Picture a phenylalanine on a helix of the target, its ring exposed where a partner can reach it. That ring is the landmark of this site. The protein that carries it is HypA, a hydrogenase maturation factor from the Nitrospirota, and our binder is a small protein of three helices and two short strands.

The target chain reads: MHEVSIALSLLDIAKRYCEEKGYKGVESIGVKIGKASGVMSEALLFAFDAVKIGTIAEKAHLIIDEILVSGFCNTCNNNFTVEEIYALCCPKCGGISFRLETGRELDLFEMEVF

The binder we begin with reads: QEVVIPLPGGRARILLRIRIDPEAALALHERTPRYPSVLEAFDEVLEDFPELDEDSPEFKAKFLEYVRERRAQQ

This is the structural model for those sequences.
């Protein structure tokens, strides 16, 4: 399951930053997760709560910012914004020639440390 | 690349942007002690408490208890 490995990567980044800069702990970690990323937010929260035990992040909160799917369809020449994309096609016309502009995020974008 | 915003009491808010690649993360961590022990703890709670919904607070409490026990043995 990718969520456990993603949580471990987030934890590693936070731990290394704290060690390098002299911080003692982590209050929060903020992540952006696109609705088309394939990463389940609830599963990531669950995994993070497990892997943080016994670390400097044990009391940390993982804060998830879910990003809607947006893009442009070359077939119907429309912008779209949807909560989820269930197939690899334009949600307005069903065309297969489109590009996503948001929705694939999996980014650590902030931490609060002490 | 990062932006550091100092906060009272020696705290800080760190603004950054680090992309996580799920496949690279899996390759890096799948053989570490934490990766398999977390999955094993999850599976053991499923086996020991089949009546609990895995989304329930009760399941989560048992899961974290099992994770703590495995960490104590490492």
């Amino acid at each position: 399951m990718h969520e456990v490995s993603i949580a471990l990567s987030l934890l590693d980044i936070a731990k290394r930053y704290c060690e390098e800069k002299g911080y003692k702990g982590v209050e929060s970690i903020g992540v952006k997760i696109g609705k088309a990323s394939g990463v389940m937010s609830e599963a990531l929260l669950f995994a993070f709560d497990a892997v943080k035990i016994g670390t400097i992040a044990e009391k940390a909160h993982l804060i998830i910012d879910e990003i809607l799917v947006s893009g442009f369809c070359n077939t119907c020449n429309n912008n779209f914004t949807v909560e989820e994309i269930y197939a690899l096609c334009c949600p307005k016309c069903g065309g297969i020639s489109f590009r996503l502009e948001t929705g694939r995020e999996l980014d650590l974008f902030e931490m609060e440390v002490f | 690349q990062e932006v550091v915003i100092p906060l009272p009491g020696g705290r800080a808010r760190i603004l950054l942007r680090i992309r996580i690649d799920p496949e690279a993360a899996l390759a890096l961590h799948e053989r570490t002690p934490r990766y398999p022990s977390v999955l094993e703890a999850f599976d053991e709670v499923l086996e020991d408490f089949p009546e609990l919904d895995e989304d329930s607070p009760e399941f989560k409490a048992k899961f974290l208890e099992y994770v703590r026990e495995r960490r104590a043995q490492q």

The phenylalanine is F46, and the starting binder surrounds it with F42 from its second helix and F59, K60 and F63 from its third. Further along, the binder's first and second helices lie over the target's opening helix, near H2, S5 and L8. On the far side, the binder's second strand and the loop after it pair, backbone to backbone, with the target strand from L106 to V113.

Every structure here, and every effect on binding, is computed by a prediction model; none is measured at the bench.

We change the binder, compare it with the best version so far, which I call the reference, and keep only what improves on it. The starting binder is the first reference.

The first trial makes three changes: A12F and R13A in the second strand, and R19S in the loop that follows. The binder with A12F, R13A and R19S is a weaker predicted hit than the reference, so the reference stays. F12 still sits against the target's Y23 and keeps its backbone pairing with V113. R13 loses its salt bridge with E110, since alanine has no charge to offer. S19 gives up R19's hydrogen bond to the backbone of R104 and makes one to D107 instead. With three changes at once, we can't say which one costs the most.

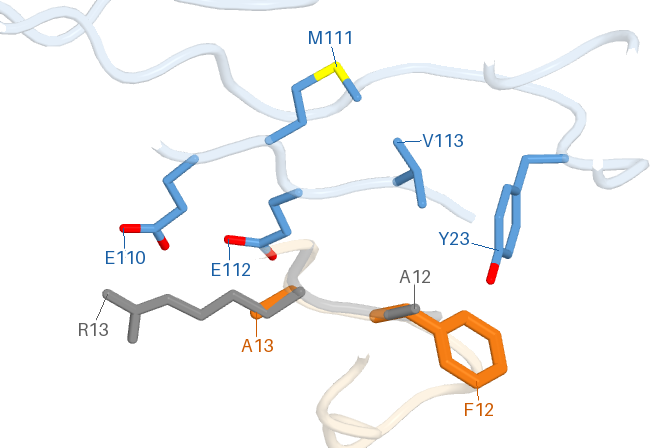
Close-up of A12F and R13A, old side chains in gray, new ones in orange, and target residues Y23, E110, M111, E112 and V113 in blue. Here and below, any dashes link polar atoms that lie close in one sampled model; the text follows the consensus of the predictions, so the two can differ.

Next comes L39M, on the binder's second helix. L39M within the binding region is predicted to disfavor binding, and it is dropped. L39 only brushes the target's V4, and M39 doesn't settle against anything. Elsewhere, L26 loses its backbone hydrogen bond to S5, and R34 loses its contacts with L8 and the backbone of V51. Why so mild a swap should disturb those places, the contacts don't say.

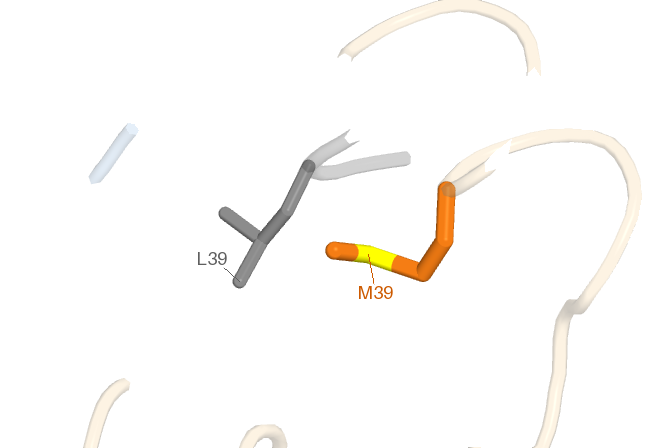
Close-up of L39M, with the old binder laid onto the new pose and no target residue close enough to be drawn.

The next trial combines P22S and A25N, both on the first helix, with V67M on the third. With P22S, A25N and V67M, this binder is predicted to grip the target much worse, and the reference holds. P22 lies against H2, I6 and L106, and S22 keeps none of that, perhaps because serine is smaller and more polar. N25 and M67 touch the target only lightly where A25 and V67 sat firmly on S5 and on A50 and I53. The whole binder also moves in the model, so the blame stays shared.

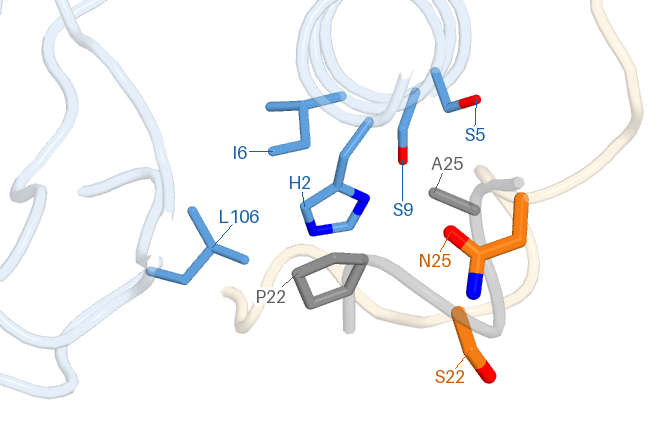
Close-up of P22S and A25N beside target residues H2, S5, I6, S9 and L106.

Now three more together: I18V in the loop after the second strand, L28R on the first helix and K62R on the third. What I18V, L28R and K62R do to binding, by prediction, is strengthen it, and all three carry forward into a new reference. V18 keeps what I18 had, contact with I13 and backbone pairing with L108. K62 faces no target residue, and neither does R62. R28 comes near D12, where L28 touched nothing, and opposite charges may help there. Still, no single change is isolated.

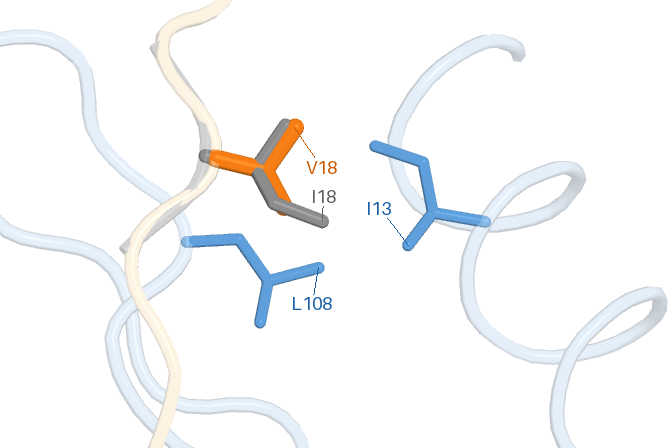
Close-up of I18V beside target residues I13 and L108.

From that reference we try R13P, in the second strand. The binder with R13P is a weaker predicted hit than the reference, so R13 stays. In this reference R13 makes a salt bridge with E112. P13 has no charge to answer that glutamate and only grazes M111. Its neighbor R11 also lets go of its own salt bridge with E112 and turns to the target's E27.

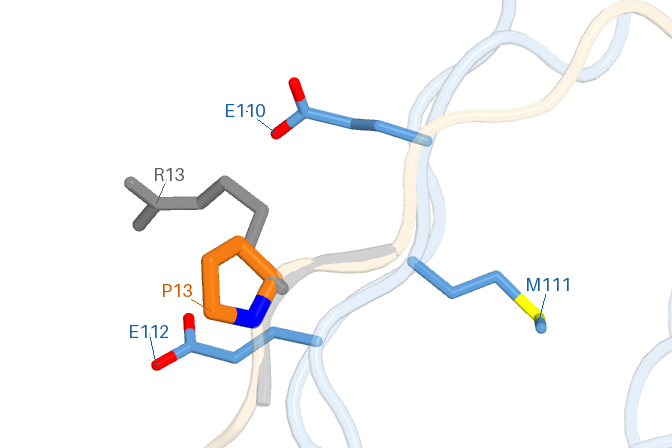
Close-up of R13P beside target residues E110, M111 and E112.

The next trial brings L16A in the loop after the second strand, with E23K and R28P on the first helix. L16A, E23K and R28P within the binding region are predicted to disfavor binding strongly, and none is kept. A16 holds the backbone pairing with F109 but drops L16's contacts with L108 and E110, as a much smaller side chain might. K23 loses a light touch on H2, and P28 loses the approach to D12. The three losses arrive together, so their shares are unknown.

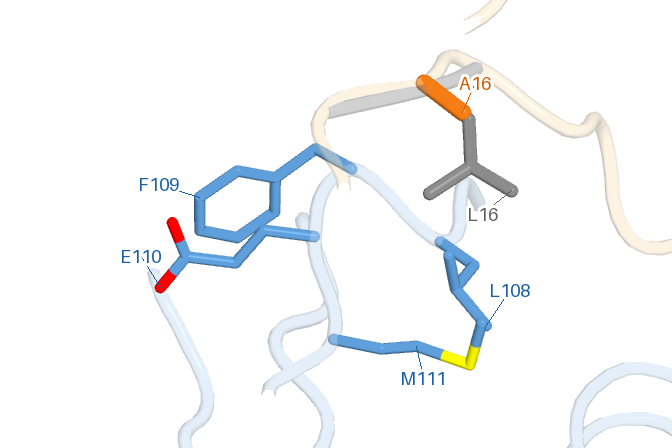
Close-up of L16A beside target residues L108, F109, E110 and M111.

A12F returns here, now with R19Y in the loop and P22H at the start of the first helix. With A12F, R19Y and P22H, this binder is predicted to grip the target much worse, and the reference is unchanged. F12 again keeps both of A12's contacts, with Y23 and V113. Y19 loses the hydrogen bond to the backbone of R104 and only skims L106 and D107. H22 still meets H2 and I6 but no longer reaches L106. As a set they fail in the model, and the set doesn't tell us which is at fault.

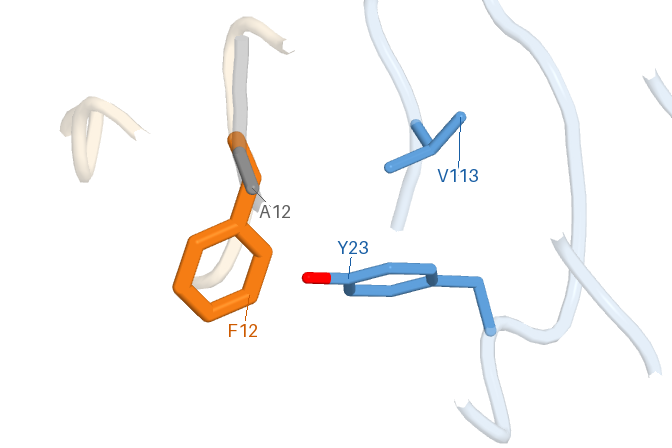
Close-up of A12F beside target residues Y23 and V113.

Next, A12Q in the second strand goes with H29V on the first helix and R34H on the second. What A12Q, H29V and R34H do to predicted binding is weaken it, by a wide margin, and we keep the reference. Q12 and H34 hold the same direct contacts as A12 and R34. V29 doesn't: it still touches S5 and L8 but loses both of H29's hydrogen bonds to S9, one to the side chain and one to the backbone. Valine's side chain can't form them, which may be part of the cost, though the trial doesn't single it out.

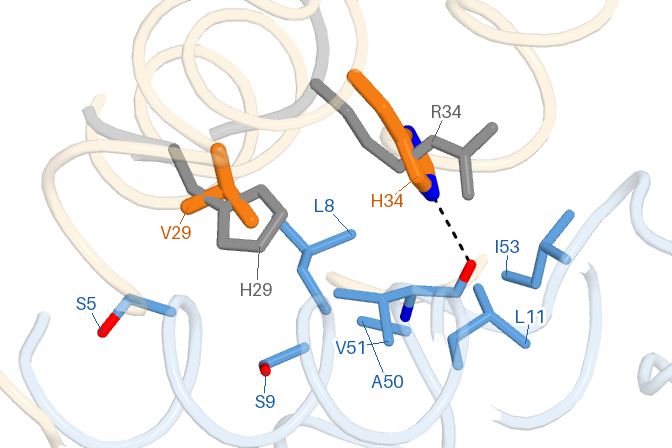
Close-up of H29V and R34H beside target residues S5, L8, S9, L11, A50, V51 and I53.

Here is a single change in the loop, R19L. The binder with R19L is a much weaker predicted hit than the reference, and R19 stays. L19 settles against D107 but can't make the hydrogen bond to the backbone of R104. S19 and Y19 lost that same bond in their mixed trials, so it is a fair suspect. H29 also loses part of its hold on S9 here.

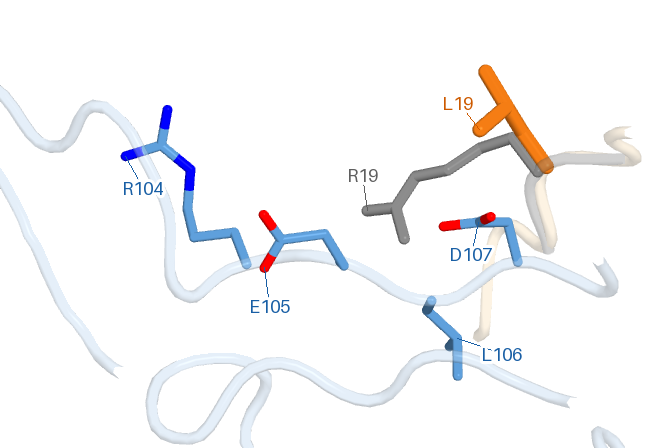
Close-up of R19L beside target residues R104, E105, L106 and D107.

We come back to our landmark with F63M, on the third helix. F63M within the binding region is predicted to disfavor binding strongly, so F63 remains. M63 still touches F46 but loses A50. Y35, V38 and L64 pick up contacts nearby, and they don't make up the difference. A likely reason is that methionine, though nonpolar, has no aromatic ring to set against F46.

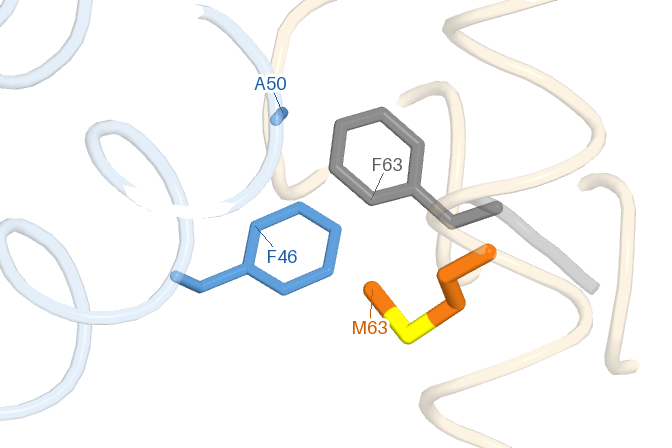
Close-up of F63M beside target residues F46 and A50.

On the second helix we try Y35A. With Y35A, this binder is predicted to grip the target much worse, and the change is dropped. Y35 lies across V4, S5 and L8 and makes a hydrogen bond to the backbone of M1. A35 keeps only a faint touch on L8. The simplest inference is size: alanine is too small to cover that patch.

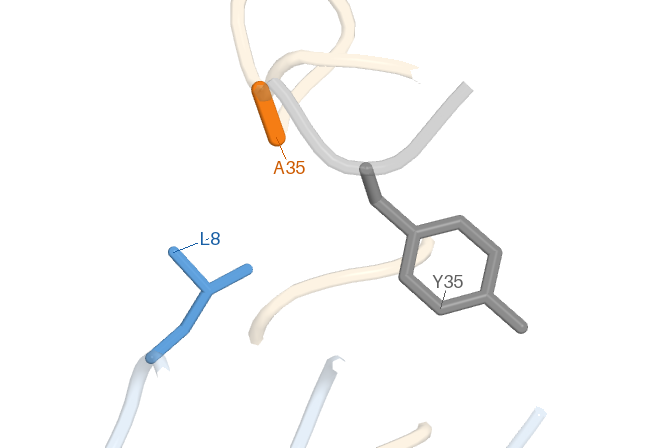
Close-up of Y35A, with the old binder laid onto the new pose, beside target residue L8.

Back to position 63, this time with F63L. What F63L does to predicted binding is weaken it, plainly, and the reference stands. L63 scarcely reaches F46 and loses A50, while F42 and F59 drop their contacts with F46 too. Like methionine, leucine is greasy but not aromatic, which again may be what counts.

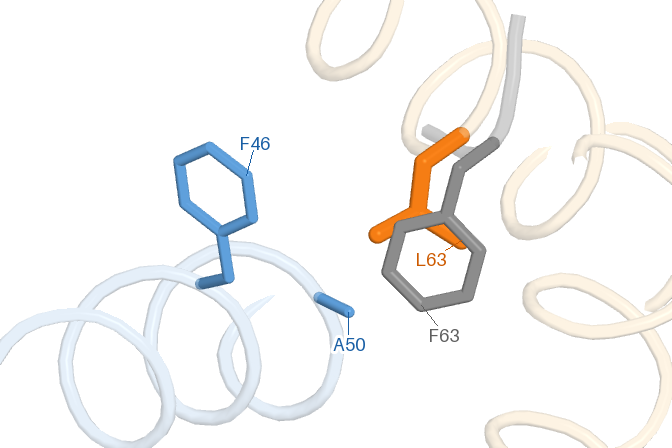
Close-up of F63L beside target residues F46 and A50.

In the middle of the second strand we try I14F. The binder with I14F is a much weaker predicted hit than the reference, and I14 stays. Yet F14 keeps every contact I14 had, with Y17, M111 and V113, and adds K21 and Y23. The losses fall on its neighbors: L16 leaves E110, V18 leaves I13 and I20 leaves S9. The larger ring may be crowding the strand, so more contact at one residue isn't a better interface.

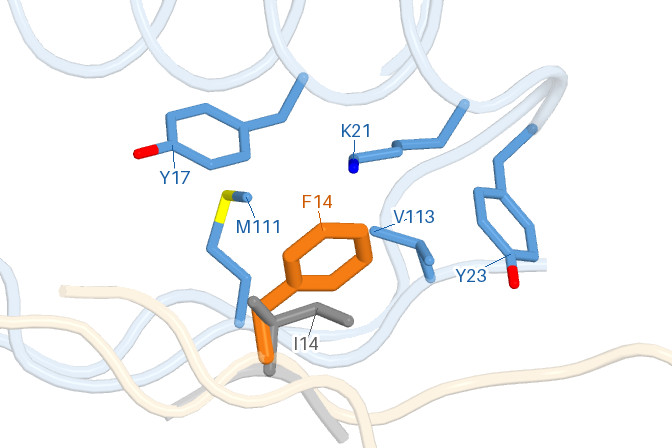
Close-up of I14F beside target residues Y17, K21, Y23, M111 and V113.

On the first helix comes A25R. A25R within the binding region is predicted to disfavor binding strongly, so A25 stays. A25 tucks against S5. R25 keeps only a hydrogen bond from its own backbone to S5, and the binder moves as a whole. L26 loses H2 and S5, and H29 loses S5. A long charged side chain probably doesn't fit where a small one did.

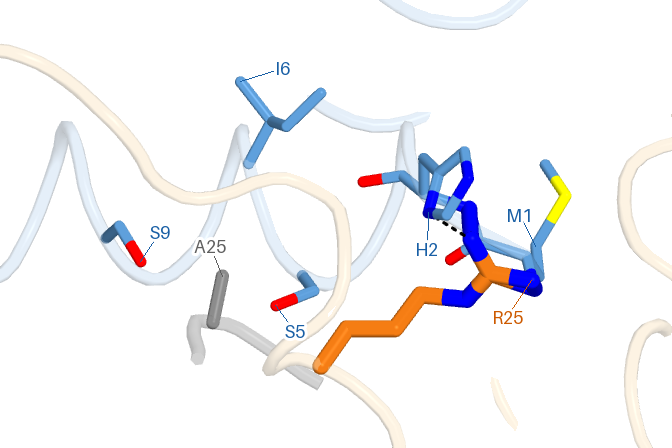
Close-up of A25R beside target residues M1, H2, S5, I6 and S9.

At the landmark again, now from the second helix, we try F42K. With F42K, this binder is predicted to grip the target much worse, and F42 remains. K42 still lies against F46, so the contact survives on paper. What changes is its nature: a charged chain replaces an aromatic ring, which probably suits F46 less well.

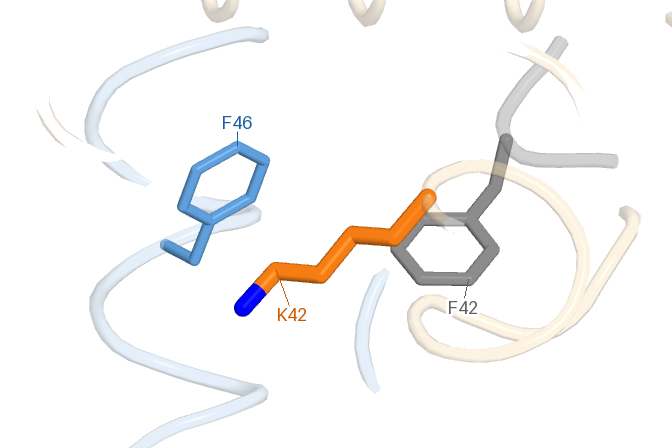
Close-up of F42K, with the old binder laid onto the new pose, beside target residue F46.

Position 29 now gets a trial of its own, with H29A. What H29A does to predicted binding is weaken it, plainly, and H29 stays. A29 loses both hydrogen bonds to S9 and merely skims S5 and L8. Alanine is small and nonpolar, so it can replace neither the bonds nor the cover. V29 lost the same bonds, which fits.

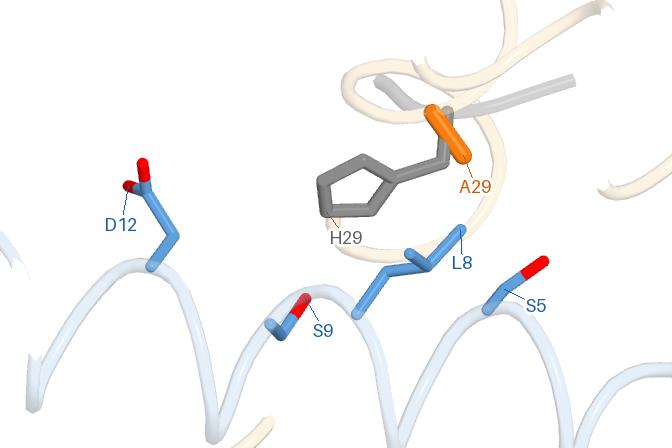
Close-up of H29A beside target residues S5, L8, S9 and D12.

Near the end of the third helix we try R71L. The binder with R71L is a stronger predicted hit than the reference, so L71 carries forward and we have a new reference. R71 makes hydrogen bonds to the backbone of I53 and G54. L71 gives those up and rests against the side of I53. Greasy against greasy may simply be the better match here. Y35 loses its hydrogen bond to M1 along the way, so that bond looks dispensable.

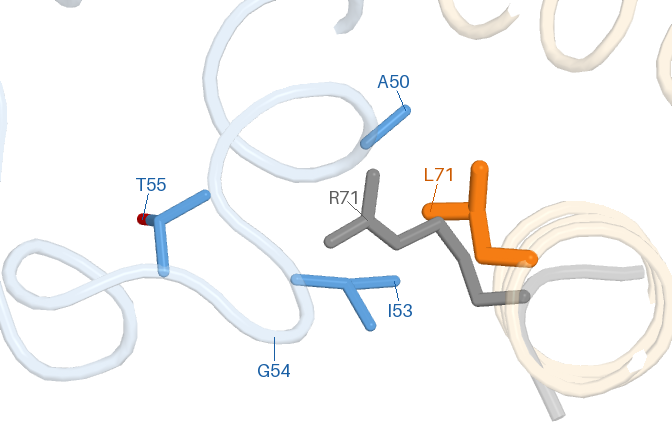
Close-up of R71L beside target residues A50, I53, G54 and T55.

On the first strand we try L7F. L7F within the binding region has a roughly neutral predicted influence on binding, so the reference stays as it is. F7 loses L7's contact with E112, while Y35 regains its hydrogen bond to M1. One contact goes and another returns, and the contacts alone don't settle why the two come out level.

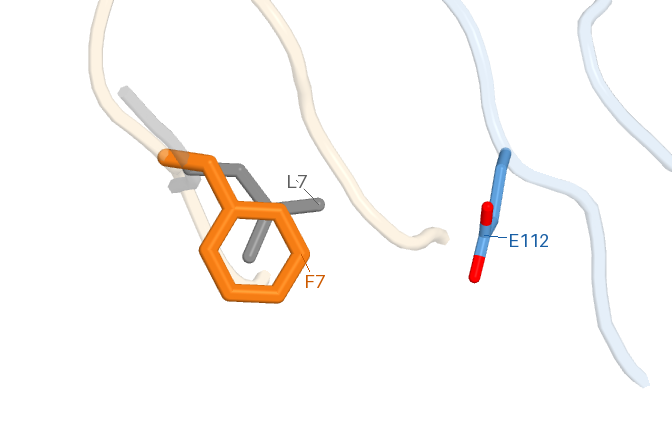
Close-up of L7F beside target residue E112.

That closes the trials. The best design is the starting binder with I18V, L28R, K62R and R71L, and it is predicted to bind far better than the start. In its model, R28 forms a full salt bridge with D12, though it also sits near the like charge of R16.

The best design reads: QEVVIPLPGGRARILLRVRIDPEAALARHERTPRYPSVLEAFDEVLEDFPELDEDSPEFKARFLEYVRERLAQQ

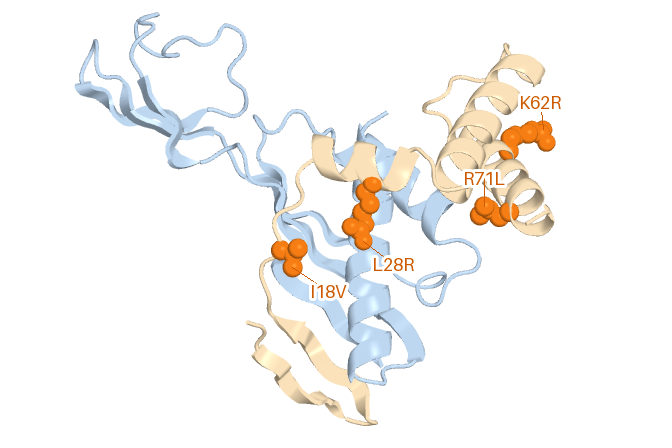
The whole final complex, target in pale blue and binder in pale orange, with the side chains that differ from the start as orange spheres.

So what does this target want from a binder? Around F46, the predictions favor aromatic rings. F63 does worse as methionine or leucine, and F42 does worse as lysine. F59 touches F46 too, but we never change it.

Over the target's first helix, they favor a large side chain at Y35, a small one at A25, and at H29 one that can hydrogen-bond to S9. P22 seems to fit well against H2, I6 and L106, but it changes only in company, so hold that loosely.

Along the target's strand, they favor backbone pairing, with I14 no bulkier than it is. L16 probably earns its place by filling space, though its one trial is a mixed one. The target's acidic residues call for positive charge: R13 facing E110 or E112 is supported by a trial of its own, while R11 at E112 and R17 at D107 rest on contacts alone. R19 matters too, probably for its bond to the backbone of R104. R28 near D12 is promising but unproven, because it arrives with two other changes.

At I53, they favor a nonpolar side chain such as L71 over an arginine.

As for what to avoid, the predictions speak against bulk at positions 14 and 25, against losing the ring at 63 or 42, and against removing the charge at 13. Position 12 stays open: phenylalanine and glutamine both keep alanine's contacts there, but neither is tried alone. And counting contacts isn't enough, since F14 gains them and K42 keeps its own, yet both are predicted to bind much worse.